Nanobody design against a PemK-like protein

The target is a PemK-like protein: MTLSPGQIVLVDWRDALPKEPNRRRPAIVVEDADLFDPAYPNVILVPLTDDPGLAIPDLCVDIQPSAENGCSKPCFALAHHVTTTSKHRITVTGSHVSASQLSQIRHRIALAIGLD

The starting nanobody, numbered sequentially along its chain rather than by an antibody scheme: QVQLQESGGGLVQAGGSLRLSCAASGHTSNLLAMGWFRQAPGKEREFVGAIVLSSDIISYADSVKDRFTISRDNAKNTVYLEMNNLKPEDTAVYYCAAAGEDGGIVFAPEDYDYWGQGTQVTVSS

All structures and outcomes here come from computed predictions of the interface, not from measurements.

The first step combines L32→T, I57→Q and D111→P in the binder, and the predicted bond with the target is far weaker than in the starting design. Originally, L32 rests on target K73, I57 covers target P65, S66 and A67, and D111 forms a salt bridge with target R23. The variant cannot be placed reliably on the target, so its contacts are unknown and no single replacement can be blamed. The starting sequence remains the working design.

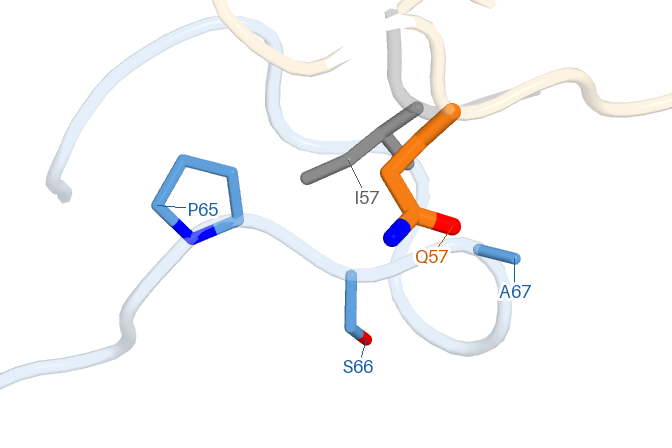
I57→Q beside target P65, S66 and A67, with the old side chain in gray, the new one in orange and target residues in blue. The close-ups each come from a single predicted structure, whose polar contacts are dashed; the discussion ignores those that don't recur across predictions.

L32→P, F107→M and D111→I leave the binder's predicted hold on the target tighter. P32 keeps the contact with target K73. M107 retains target G70 and S95 but gives up I8, L10 and T93, and I111 only grazes target R23, without a salt bridge. Binder I105 gains target I8 and G70, and binder V106 gains target S72, while binder G103 loses its backbone hydrogen bond to target K73. These mixed changes do not clearly explain the gain. All three replacements enter the working design.

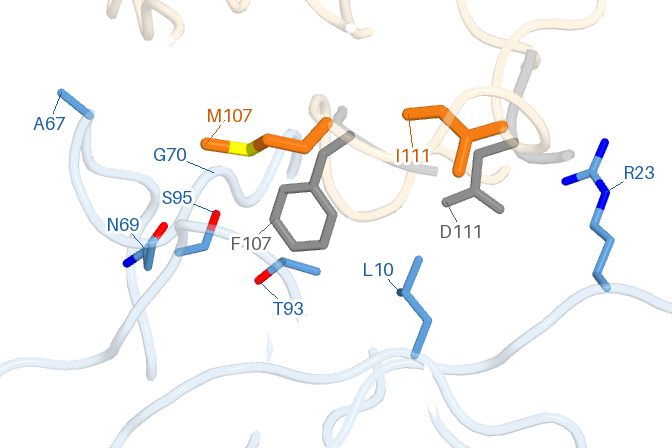
F107→M and D111→I with target L10, R23, G70, T93 and S95.

For S59→V, V106→Q and I111→A, the prediction is greatly weakened binding relative to the working design. Beforehand, S59 hydrogen-bonds to the backbone of target A67, V106 lies against target G70 and S72 and pairs its backbone with G70, and I111 makes little contact. No dependable model of the new complex emerges. Losing the serine hydroxyl or the compact valine could each plausibly hurt, and the replacements are dropped.

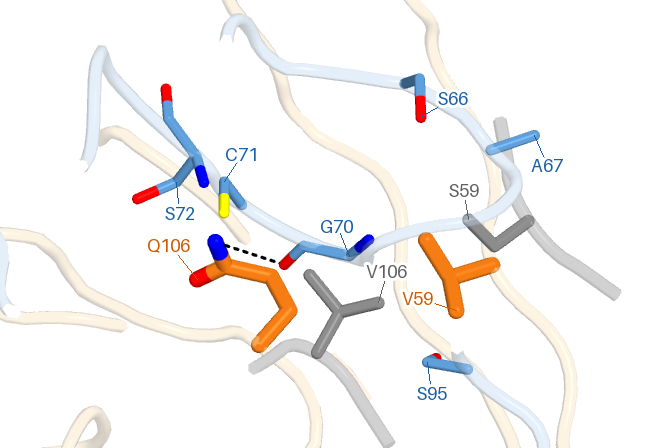
V106→Q and S59→V near target A67, G70, C71 and S72.

Carrying P32→N and E110→Y, the binder is expected to attach less firmly. N32 only brushes target S72 and K73, whereas proline sits against K73. Y110 reaches target N22, R25 and P26, but the glutamate's contacts with target R23 and R24 are gone, including the salt bridge to R24. An aromatic ring may be a poor substitute for an acid beside these arginines, though position 32 could also contribute. Neither replacement is kept.

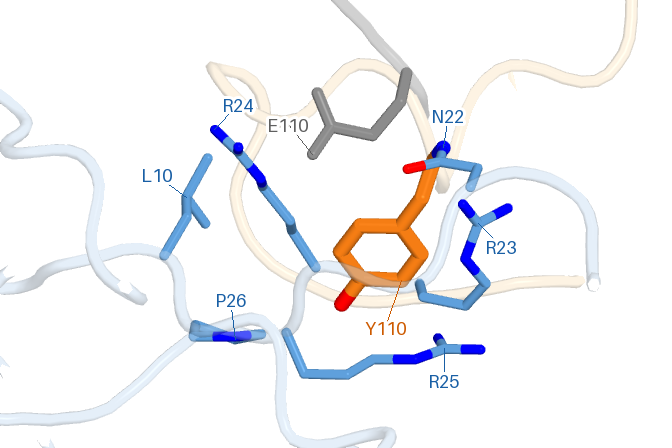
E110→Y beside the target stretch from N22 to P26.

In the variant with I57→L and M107→L, the modelled bond with the target is much weaker than in the working design. L57 still meets target P65 and S66 but loses A67, and L107 touches target T93 instead of G70 and S95. Both side chains remain hydrophobic, which suggests that shape matters at one or both sites. The working design stands.

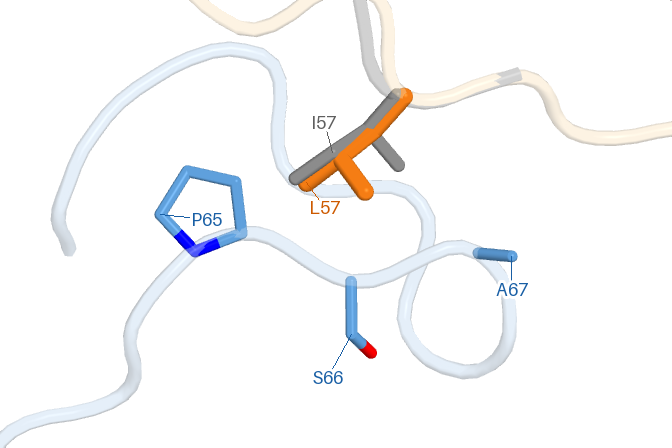
I57→L with target P65, S66 and A67.

V52→L and V106→S leave the computed hold far looser than the working design's. Both valines lie against target S72, and V106 also meets target G70. The variant has no trustworthy placement from which to read new contacts. Serine offers less nonpolar surface and leucine branches differently from valine, so either might disturb the fit to this target loop. Both are discarded.

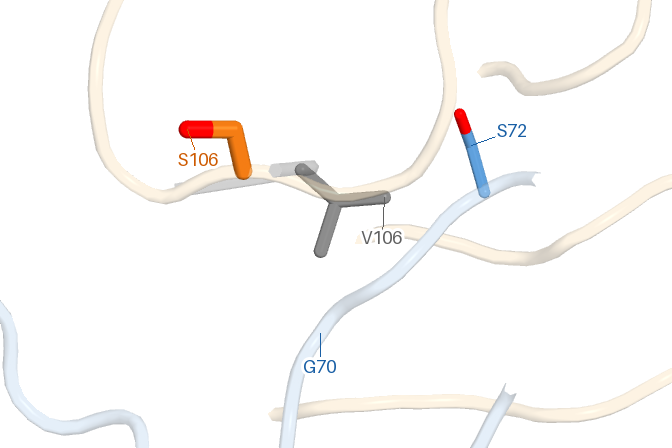
V106→S near target G70 and S72, with the variant laid onto the earlier design's pose.

With V52→I and G104→Y, predicted binding improves on the working design. I52 rests on target S72 just as valine does. Y104 keeps the glycine's backbone pairing with target S72, and adds a side chain that lies against target P26, L48, T49, D50, K73 and C75 and hydrogen-bonds to the backbone of L48. Filling this site with a polar-tipped ring is the likely source of the gain, although the replacements are not tested separately here. Both are carried forward.

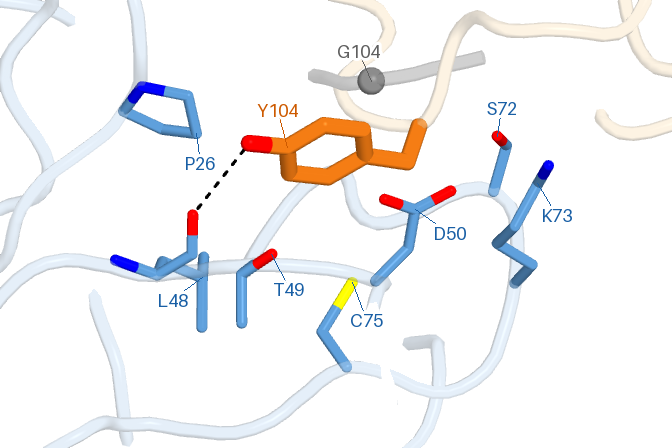
G104→Y among target P26, L48, T49, D50, S72, K73 and C75.

Carrying I58→V, G103→E and A108→G, the binder is predicted to attach less firmly than the working design. Position 58 only skims target A67 either way. E103 adds salt bridges to target R23 and R25, but G108 nearly loses the contact that alanine makes with target L10. Binder E101 also loses its backbone hydrogen bond to target K73, and packing against target A67 and G70 thins. The new charge pairs apparently do not offset the losses, and nothing is retained.

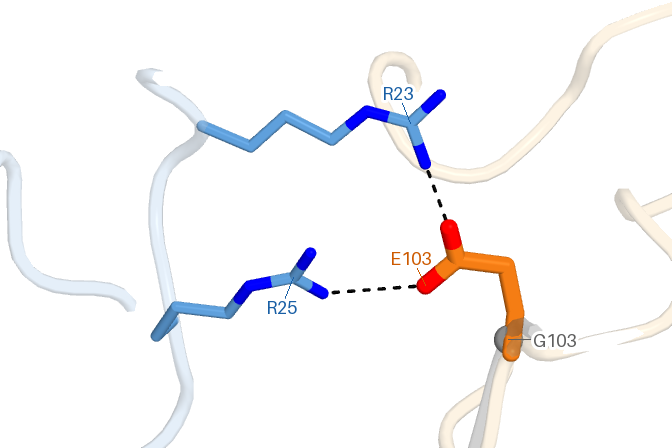
G103→E with target R23 and R25.

In the variant with I57→M and V106→F, the predicted bond is far weaker than in the working design. M57 covers the same target residues as isoleucine, P65 to A67. F106 keeps the backbone pairing with target G70 and spreads onto C71 and S72, while binder Y104 loses its packing against target L48 and binder I105 comes off G70. The larger ring may displace its neighbors in CDR3, but the contacts do not fully account for so large a drop. The working design is unchanged.

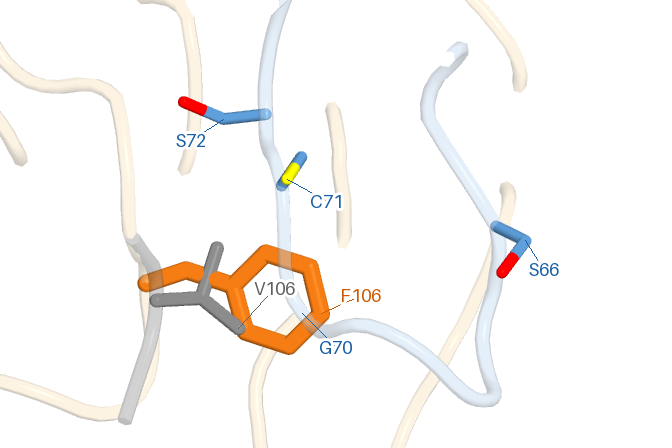
V106→F beside target S66, G70, C71 and S72.

S59→M, Y104→T and E110→D leave the modelled hold much looser than the working design's. M59 trades the hydrogen bond to target A67 for a contact with G70. T104 still meets target D50 and C75 and pairs with the S72 backbone, but no longer reaches P26, L48, T49 or K73. The shorter D110 keeps the salt bridge to target R24 and loses R23. Each position gives something up, so the cost may be shared, and all three replacements are set aside.

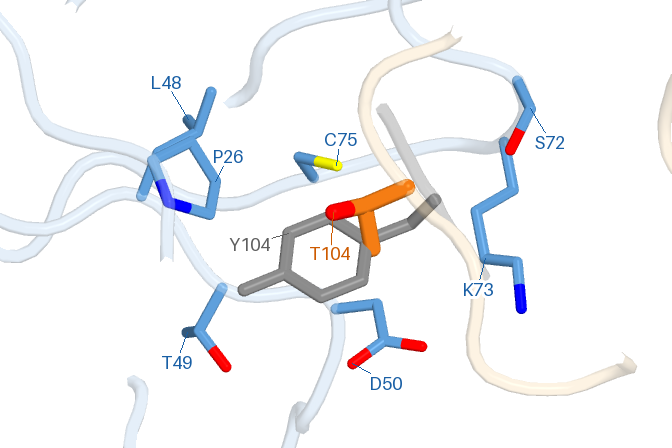
Y104→T among target P26, L48, T49, D50, K73 and C75.

For I58→A and S59→Q, computed binding is greatly weakened relative to the working design. Position 58 stays at the margin of target A67. Q59 keeps a hydrogen bond to the A67 backbone and adds one to target S95, yet binder I57, I105 and M107 lose target P65, G70 and S95, respectively. The longer glutamine may crowd this region, or alanine may support CDR2 less well than isoleucine. Neither is adopted.

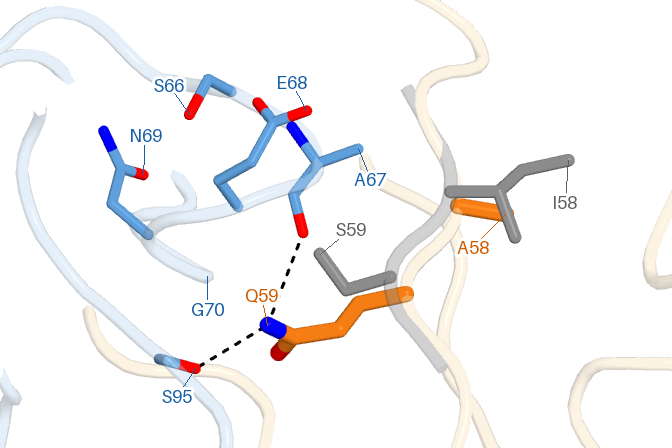
S59→Q and I58→A near target S66 to G70 and S95.

Carrying G103→A, Y104→A and M107→F, the binder is expected to attach far less firmly than the working design. A103 and A104 preserve backbone hydrogen bonds to target S72, but of the target surface covered by the tyrosine ring, A104 touches only D50. F107 adds target I8 and L10 to the G70, T93 and S95 that methionine contacts at this stage. Emptying the tyrosine's site is the likeliest cause, in line with the T104 variant. The working design stays as it is.

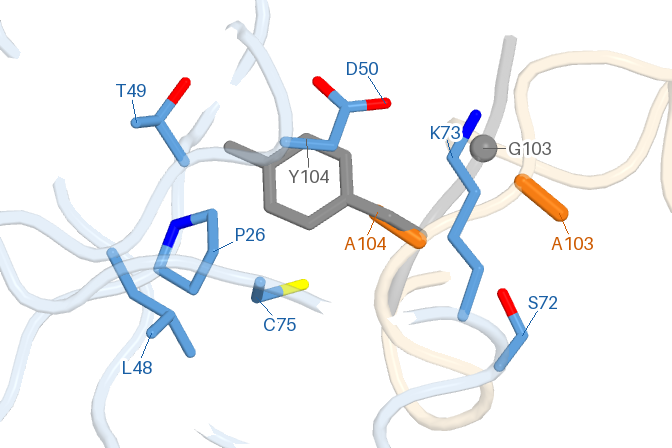
Y104→A and G103→A with target P26, L48, D50, S72, K73 and C75.

In the variant with I105→F and I111→D, the predicted bond is stronger than in the working design. Where isoleucine meets target P26, G70 and C71, F105 spans target I8, L10, P26, G70, T93 and S95, a patch with ample nonpolar surface for a ring. D111 restores the starting residue and replaces a glancing contact with a salt bridge, this time to target R25. Binder Y104 also gains a hydrogen bond to R25, while binder M107 withdraws from target G70 and T93. Packing and charge pairing may both contribute, and both replacements join the working design.

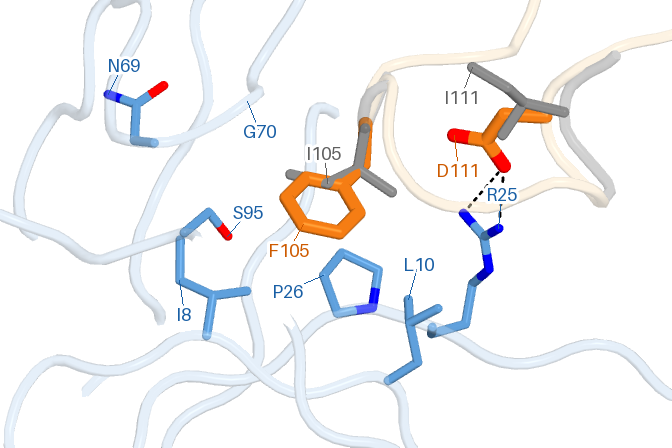
I105→F and I111→D with target I8, L10, R25, P26, G70 and S95.

I52→V, G103→D and F105→L leave the predicted hold looser than that of the new working design. V52 touches target P65 as well as S72, and D103 forms a salt bridge with target R23. However, L105 keeps only target I8, L10 and T93, and binder Y104 loses its hydrogen bonds to target R25 and L48 while gaining one to the D50 backbone. A poorer fit at binder positions 104 and 105 may outweigh the added charge pair. The replacements are not kept.

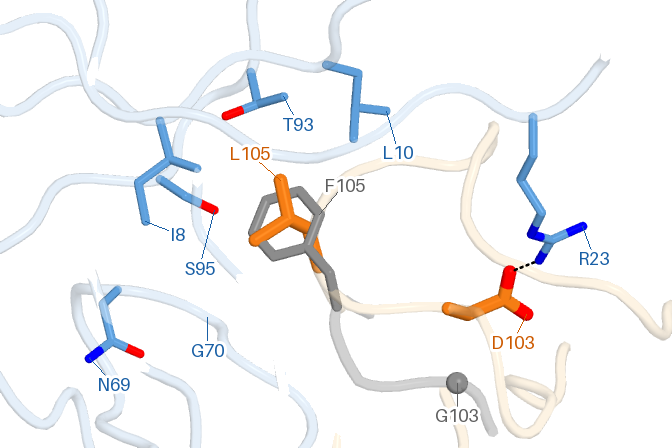
F105→L and G103→D with target I8, L10, R23, G70, T93 and S95.

With Y104→H, P109→D and E110→Q, predicted binding is weakened relative to the working design. H104 retains target P26, D50, S72, K73 and C75 but loses R25, L48 and T49. Position 109 goes from grazing target R24 to having no consistent contact. Neutral Q110 still hydrogen-bonds to the R24 backbone but cannot form the salt bridge, and binder D111 loses its own bridge to target R25. The smaller ring and the lost charge pairs are both plausible causes, and the variant is dropped.

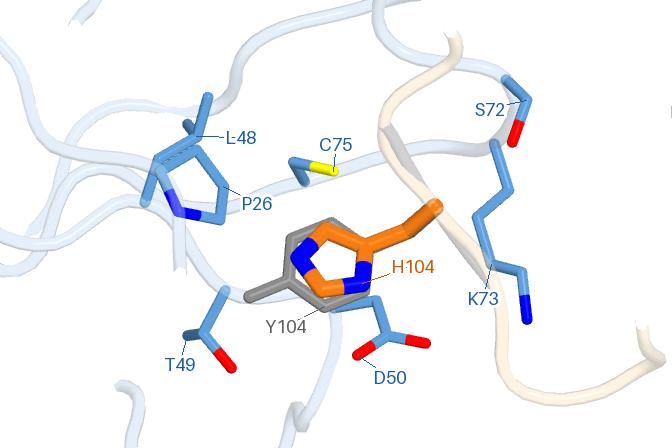
Y104→H among target P26, L48, T49, D50, K73 and C75.

The best design overall carries L32→P, V52→I, G104→Y, I105→F and F107→M, and is predicted to bind far better than the start: QVQLQESGGGLVQAGGSLRLSCAASGHTSNLPAMGWFRQAPGKEREFVGAIILSSDIISYADSVKDRFTISRDNAKNTVYLEMNNLKPEDTAVYYCAAAGEDGYFVMAPEDYDYWGQGTQVTVSS

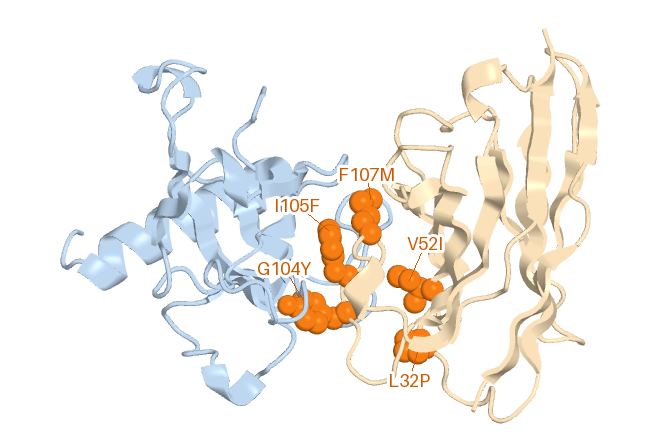
The whole final complex, with the target in pale blue, the binder in pale orange and side chains that differ from the start as orange spheres.

The predictions favor a binder whose CDR3 carries most of the interface, with backbone hydrogen bonds to target G70, S72 and K73 and large aromatic side chains alongside. At binder position 104 they favor tyrosine, which fills the site lined by target P26, L48 to D50, K73 and C75 and hydrogen-bonds to L48 and R25. At binder position 105 they favor phenylalanine across the patch that includes target I8, L10 and T93. Binder E110 and D111 supply acids for target R24 and R25, although one improved design lacks D111. Small nonpolar residues suit binder positions 106 and 108, against target G70 and L10, with binder M107 on target S95. In CDR2, the favored residues are I52 on target S72, I57 across target P65 to A67, and a small hydrogen-bonding S59 at the A67 backbone.

Because the replacements come in groups, the cautions are inferences. The predictions disfavor variants that shrink binder Y104 or F105, remove the charge of E110, or replace I57, S59 or V106. Variants with an acid at binder position 103 also fare worse despite new salt bridges, which suggests avoiding extra polar contacts that come at the expense of the existing fit.